The binder covers a surface built mostly from the long helical stretch near the target's N-terminus, where small and nonpolar side chains lie among lysines and other polar residues, together with the edges of neighbouring strands and loops. The target is the UPF0102 protein UV60_C0026G0007 from the unclassified Parcubacteria group, possibly just one domain of it. All structures and binding effects here are model predictions, not experimental findings.

Target sequence: MYHRDEMAQYQHIAIGQLGEKIAQKYLENRKFRFIERNFRKKWGELDIVMQKDDVLHFIEVKAGSFHDSVPKDGEESYRPEDHMHFHKKTRMKRIIQSYLLEKQISPQQEWTIDLVVVHINIDTKKAHVHILENIILD

Starting design, a 93-residue minibinder: MRRRKELSEKEKEVLEKAKEKFREKLKEHYPELLEKLKRGEYKEAFDKAYDIARDTLRELGFDPESEENFEFGVRAELEIFLVLVEELERRER

In silico complex, binder last:
Amino acid sequence: MYHRDEMAQYQHIAIGQLGEKIAQKYLENRKFRFIERNFRKKWGELDIVMQKDDVLHFIEVKAGSFHDSVPKDGEESYRPEDHMHFHKKTRMKRIIQSYLLEKQISPQQEWTIDLVVVHINIDTKKAHVHILENIILD
Amino acid sequence: MRRRKELSEKEKEVLEKAKEKFREKLKEHYPELLEKLKRGEYKEAFDKAYDIARDTLRELGFDPESEENFEFGVRAELEIFLVLVEELERRER
């Protein structure tokens, strides 16, 4: 039945959206100022754009969930480095350049990329947040 | 503190009231939310639900943007939003 598959998809998307909200809240608590979300073009998207001091931060969020009750090695091992593989970095370059041009941001404006990984434990209702700062694009 | 082991009795009380009130509000908004999901308007639907969750906390006297209660705020918003996930599972049957 279409209904079951649709609900599983919605649940997965909901976790991703919750992860983005948690990432934003976590960064705001660290004095990042929110600028916008979901800047999207045909060739890519930016999850969150924030400012801290004089630096513009392009925040990429990777969110997932897990249960303590999954036996043995049910916890998925995620290496944040794997999220920033070659094709992702290429799309990030393009979408960032699009953002800078569209918003008419000065070439003197310092900016950087951060990766925020959010793991949500469904059983304990806790989020584990890891920040990888200053991701280098080739 | 980096880790919080347990909620206080007051925090537990606020959280349970918020979850119940959120479920009530979901009944009012669920047809709209489901229509948005079916049209692929995922961010709009979940942003609406998230705003409802935060408003529910405010109605119970908790400021979800309070730095003084940051850890509780994160926990509360997470738990209340997960009620939406539960309701999606329940209505699947």

The binder's helices 2 and 3 supply most of the contacts. Every substitution is in the binder, and each mutant is compared with the parent, meaning the best design so far.

The mutant with p.Phe70Tyr and p.Glu92Gly, both in helix 3, scores below the parent. Tyr70 lies against the target's Lys25, Tyr26 and Asn29 just as the phenylalanine does, with no new hydrogen bond for its hydroxyl. Glu92 rests on the target's Arg4 and Met7, whereas glycine only grazes Met7. The lost packing and glycine's weak helix propensity are plausible costs, though either substitution could be responsible.

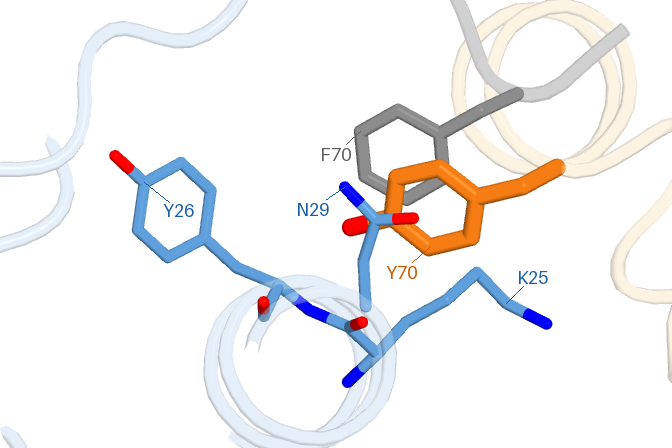
The site of p.Phe70Tyr, with the old side chain in gray, the new one in orange and the target's Lys25, Tyr26 and Asn29 in blue. Dashes in these pictures mark polar contacts in a single prediction; some don't hold up in repeat predictions, and the text doesn't count them.

Combining p.Phe46Leu in helix 2 with p.Leu78Phe in helix 3 gives a far poorer predicted binder. In the parent, Phe46 covers the target's Ile13, Ala14 and Gln17, and Leu78 meets its Lys125 and Lys126. The mutant cannot be placed reliably on the target, so its contacts are unknown. Leucine may underfill the first site, or phenylalanine may crowd the second.

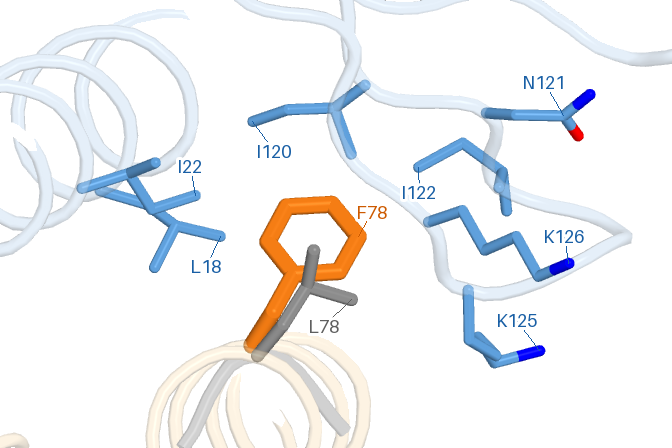
The p.Leu78Phe site, laid onto the parent's pose, near the target's Leu18, Ile22, Ile120, Lys125 and Lys126.

With p.Tyr42Gly and p.Lys43Gln, neighbours in helix 2, the design scores below the parent. Glycine gives up the tyrosine's hydrogen bond to the target's Gln9 and its packing on Tyr10 and Ile13. Gln43 touches the target's Gln17 and hydrogen-bonds to Arg40, relieving a close approach of like charges, but loses the lysine's salt bridge to Glu20 and hydrogen bond to Asn38. The losses appear to outweigh that relief.

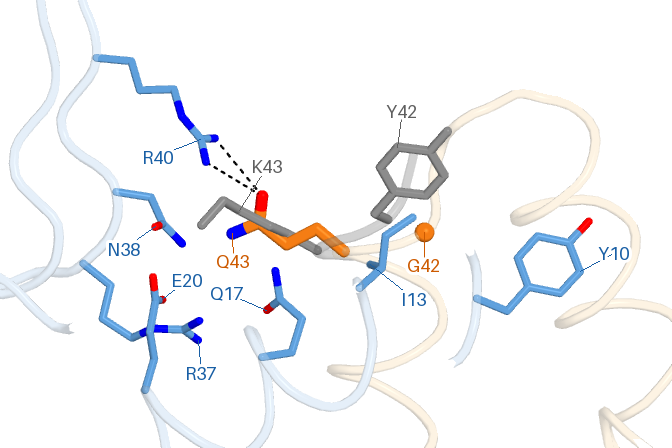
The p.Tyr42Gly and p.Lys43Gln sites, with the target's Tyr10, Ile13, Gln17, Glu20, Asn38 and Arg40.

Moving a hydroxyl along helix 2, through p.Tyr42Phe and p.Phe46Tyr, leaves the mutant far below the parent. Both rings keep their packing partners. Phe42 cannot hydrogen-bond to the target's Gln9, while Tyr46 gains a bond to the backbone of the target's Tyr10. Such modest changes do not readily explain the size of the drop, although burying a polar group at position 46 may be costly.

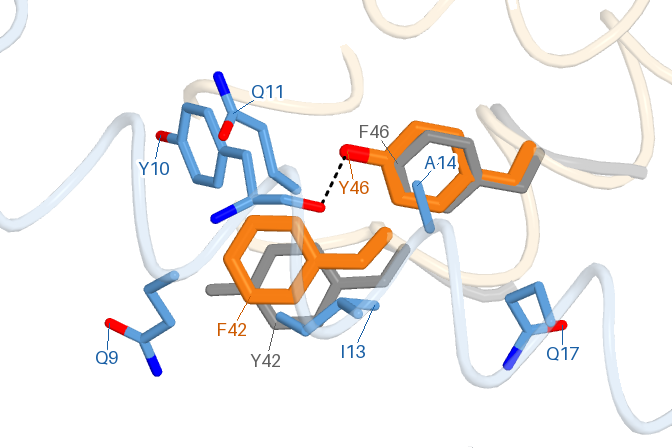
The p.Tyr42Phe and p.Phe46Tyr sites, beside the target's Gln9, Tyr10, Ile13, Ala14 and Gln17.

The mutant carrying p.Glu65Asp, in the loop before helix 3, and p.Leu78Val is a better predicted binder. Glu65 hardly reaches the target's Lys25, but Asp65 forms a salt bridge with it. Val78 keeps the target's Lys125 and exchanges Lys126 for Ile22, a nonpolar partner suited to a small branched side chain. Either change may help. Both are carried forward, although the bond from binder Tyr42 to target Gln9 and the packing of binder Val74 on Lys25 are lost.

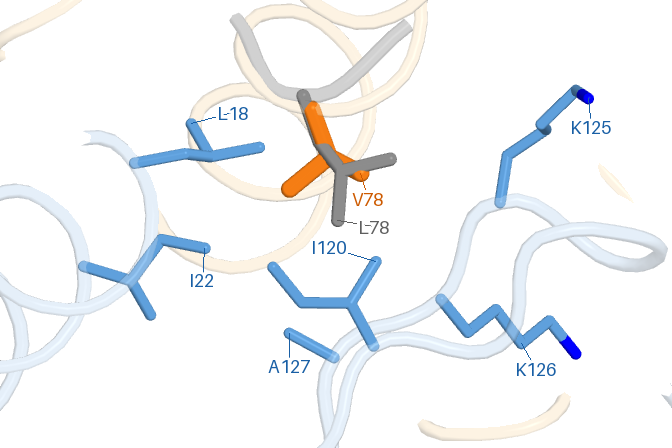
The p.Leu78Val site, among the target's Leu18, Ile22, Ile120, Lys125 and Lys126.

Adding p.Pro64Ile in the same loop and p.Arg75Gln in helix 3 makes a mutant that scores above this parent. Position 64 keeps its backbone hydrogen bond to the target's Lys25. Arg75 holds a positive charge close to the target's Lys126, and glutamine preserves the packing without that repulsion, a likely but unisolated benefit. Binder Val74 also gains contact with the target's Ile22 and Lys25. The Asp65 salt bridge disappears, so it seems dispensable. Both substitutions join the parent.

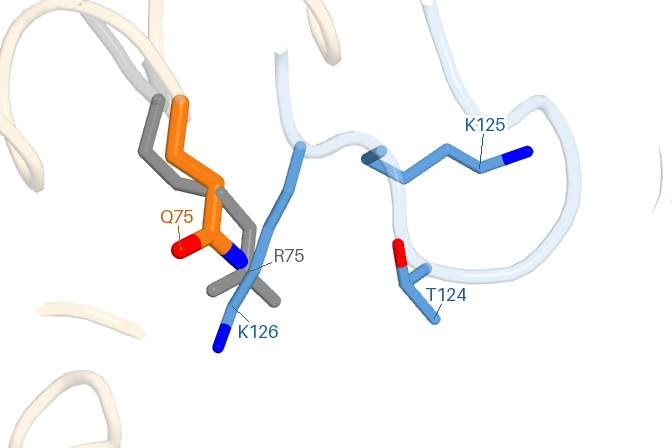
The p.Arg75Gln site, facing the target's Thr124, Lys125 and Lys126.

Pairing p.Tyr50Phe in helix 2 with p.Phe70Tyr produces a far poorer predicted binder. Position 50 still rests on the target's Lys21, and position 70 on its Lys25, Tyr26 and Asn29. Elsewhere, binder Val74 loses the target's Lys25 and Tyr26, and binder Arg54 comes near the like-charged Lys21. These indirect effects may matter, since the rings' own contacts offer no explanation.

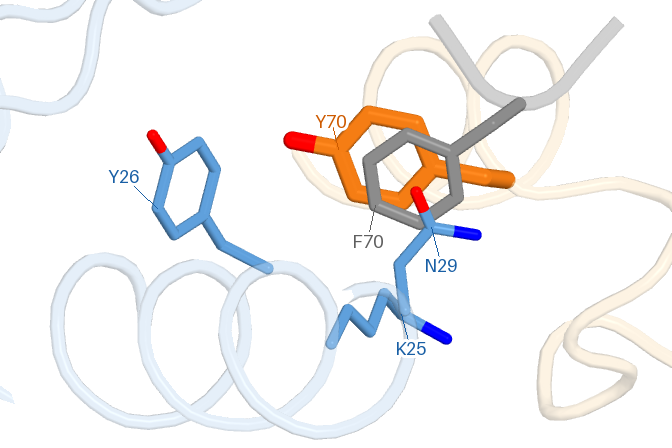
The p.Phe70Tyr site, against the target's Lys25, Tyr26 and Asn29.

When p.Phe70Tyr is combined with p.Glu77Asp, also in helix 3, the mutant scores below the parent. Tyr70 keeps the same partners. The shorter Asp77 retains the salt bridge to the target's Lys25 but no longer lies along that side chain. The binder shifts, and its Val74 again loses the target's Lys25 and Tyr26. Tyrosine at 70 has now accompanied a decline in several pairings, which casts suspicion on it without testing it alone.

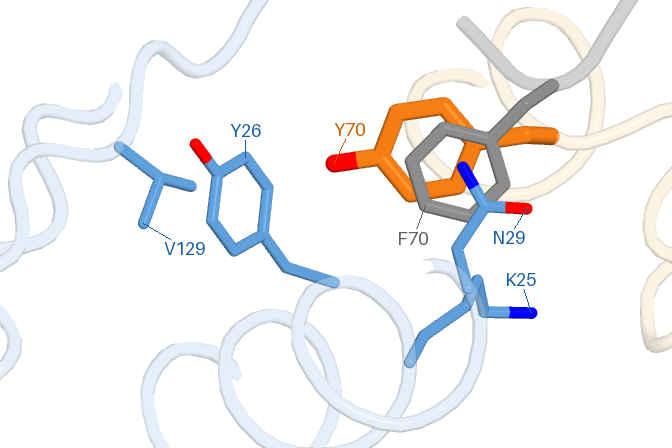
The p.Phe70Tyr site, with the target's Lys25, Tyr26, Asn29 and Val129.

The substitutions p.Asp47Ile in helix 2 and p.Glu92Ser put the design far below the parent. Asp47 forms salt bridges with the target's Lys21 and Arg37, while isoleucine makes no lasting contact. Glu92, which in this parent pairs with the target's Arg4 and lies on Met7, gives way to a serine that just brushes Met7. The binder moves on the surface, plausibly because it has lost charged anchors in both helices.

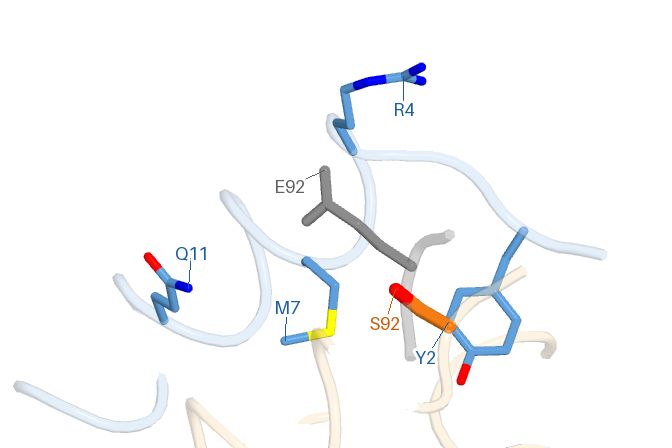
The p.Glu92Ser site, near the target's Tyr2, Arg4, Met7 and Gln11.

A far poorer predicted binder results from p.Asp47Gln with p.Arg93Ala at the C-terminus. Gln47 hydrogen-bonds to the target's Lys21 but cannot replace the salt bridges to Lys21 and Arg37. Position 93 has no consistent target contact before or after, making position 47 the likelier cause. Together with the isoleucine result, this suggests that the site needs negative charge and that polarity is not enough.

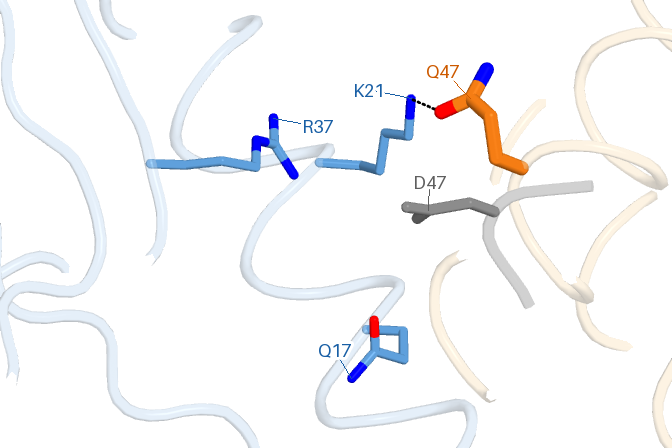
The p.Asp47Gln site, with the target's Gln17, Lys21 and Arg37.

The mutant with p.Leu37Phe in helix 1 and p.Glu89Arg in helix 3 scores far below the parent. Phe37 meets the target's Tyr10 as leucine does, and Arg89 hydrogen-bonds to the target's Gln11, which glutamate scarcely touches. Binder Val74 loses the target's Lys25 and Tyr26, but the contacts at the substituted sites do not account for the result.

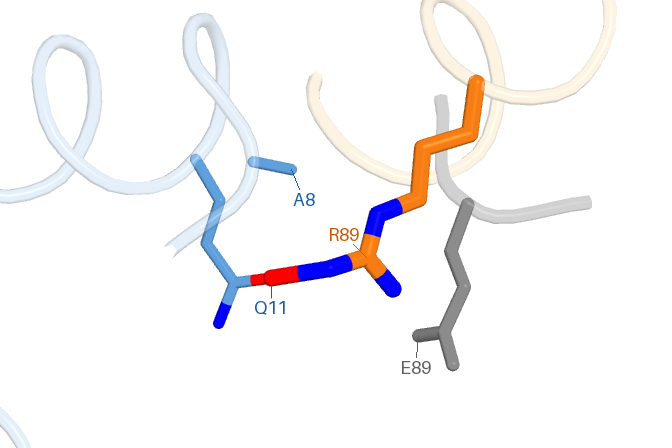
The p.Glu89Arg site, beside the target's Ala8 and Gln11.

Introducing p.Phe46Trp along with p.Glu71Ile in helix 3 yields a far poorer predicted binder. Tryptophan keeps the target's Ala14 and Gln17 but loses Ile13, while position 71 gives up only a glancing contact with the target's Tyr26. The binder shifts, and its Asp47 separates from the target's Lys21. The larger ring may fit badly here and displace helix 2.

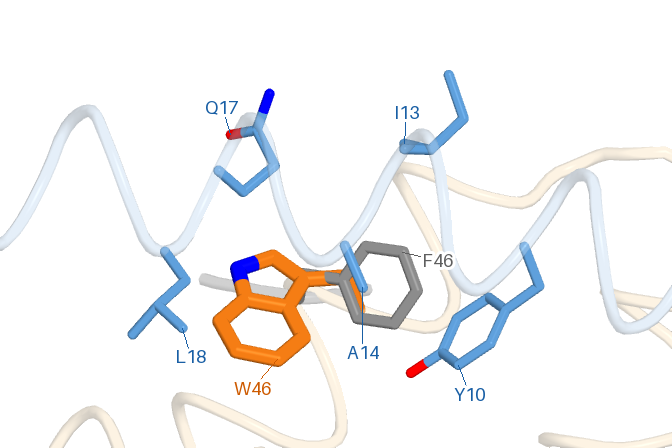
The p.Phe46Trp site, over the target's Tyr10, Ile13, Ala14, Gln17 and Leu18.

With p.Tyr50Met and p.Glu77Tyr, the score falls far below the parent's. Methionine does not maintain the ring's contact with the target's Lys21. Tyr77 lies against both Lys21 and Lys25 of the target but forfeits the salt bridge to Lys25. The binder settles differently and also loses the bridge from its Asp47 to Lys21, suggesting that aromatic packing cannot stand in for charge pairing with these lysines.

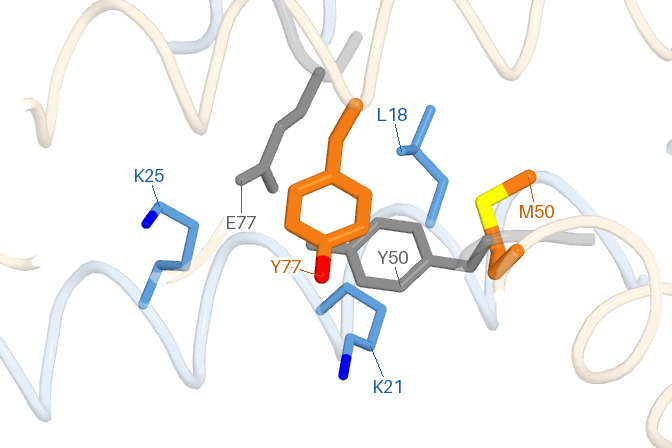
The p.Tyr50Met and p.Glu77Tyr sites, with the target's Leu18, Lys21 and Lys25.

The helix 3 pair p.Leu82Ile and p.Glu89Thr makes a far poorer predicted binder. Ile82 keeps the target's Ile122 and adds Lys125, and Thr89 trades a faint touch on the target's Gln11 for packing on Met7. Despite these gains, the binder is displaced and its Val74 leaves the target's Ile22 and Lys25. Both new residues branch at the beta carbon, which may suit this stretch of helix poorly.

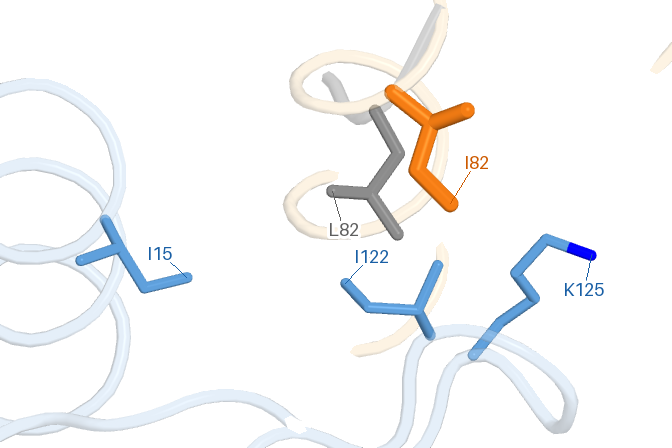
The p.Leu82Ile site, among the target's Ile15, Ile122 and Lys125.

Replacing rings in helix 3 through p.Phe70Leu and p.Phe81Arg gives a mutant that scores far below the parent. Phe70 normally covers the target's Lys25, Tyr26 and Asn29, and Phe81 its Ala14 and Leu18. No dependable binding arrangement emerges for the mutant. Forcing arginine's charge against a nonpolar patch is a likely problem, and the smaller leucine may add to it.

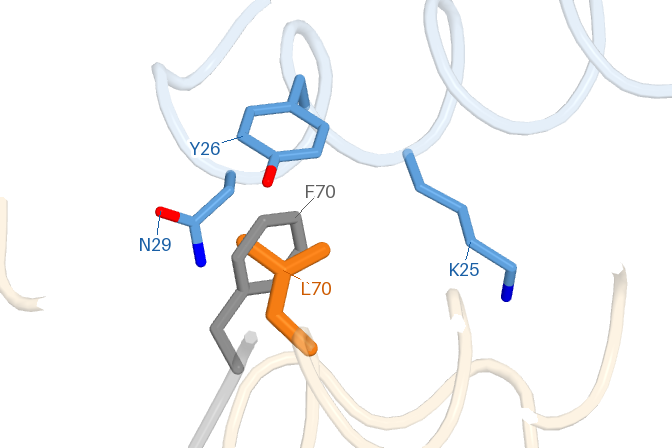
The p.Phe70Leu site, with the target's Lys25, Tyr26 and Asn29.

The combination of p.Phe46Gln and p.Glu92Ala is a poorer predicted binder. Gln46 keeps the target's Ala14 and Gln17 and both touches and hydrogen-bonds to Tyr10, but it leaves Ile13. Ala92 loses the salt bridge to the target's Arg4 and only skims Met7. Binder Asp47 also parts from the target's Lys21. The new hydrogen bond apparently does not repay these losses.

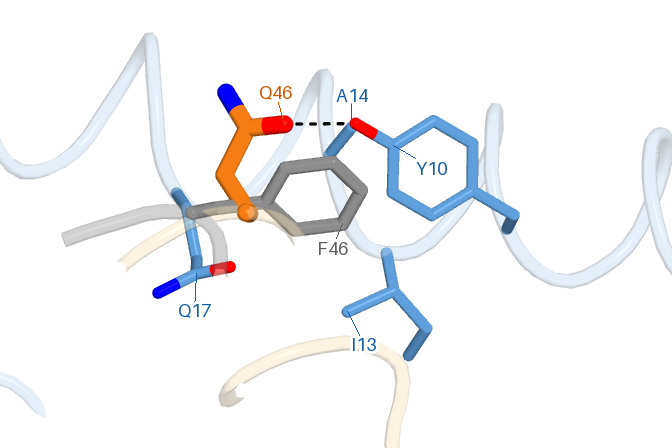
The p.Phe46Gln site, near the target's Tyr10, Ile13, Ala14 and Gln17.

The best design overall carries p.Pro64Ile, p.Glu65Asp, p.Arg75Gln and p.Leu78Val. It scores far above the starting design, and its interface is predicted with confidence.

Final sequence: MRRRKELSEKEKEVLEKAKEKFREKLKEHYPELLEKLKRGEYKEAFDKAYDIARDTLRELGFDIDSEENFEFGVQAEVEIFLVLVEELERRER

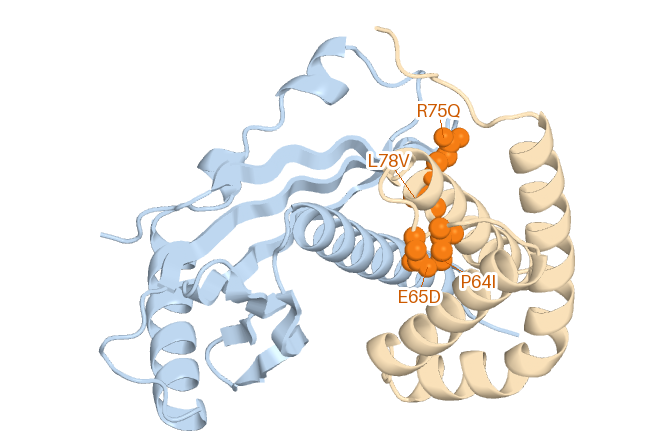
The whole final complex, with the target in pale blue, the binder in pale orange and the side chains that differ from the start as orange spheres.

The predictions favor a binder that lays rings along the target's helical surface: Tyr42 on the target's Tyr10 and Ile13, Phe46 on Ile13, Ala14 and Gln17, Tyr50 on Lys21, Phe70 on Lys25, Tyr26 and Asn29, and Phe81 on Ala14 and Leu18. Position 46 looks particularly selective, as mutants with leucine, tyrosine, tryptophan or glutamine there all score lower. Compact nonpolar residues fill in beside the rings, with binder Val74 and Val78 on the target's Ile22 and binder Leu82 on its Ile122.

The predictions also favor complementary charge. Binder Asp47 meets the target's Lys21 and Arg37, Glu77 its Lys25, Glu67 its Lys31 and Glu92 its Arg4, while binder Lys43 pairs with the target's Glu20. Neutral glutamine at binder position 75 appears to suit the target's Lys126 better than arginine. The changes to avoid are neutralizing Asp47, shortening Glu77 or Glu92, putting charge at position 81, and altering the rings even by a hydroxyl. Because every mutant carries paired substitutions, each of these preferences remains an inference.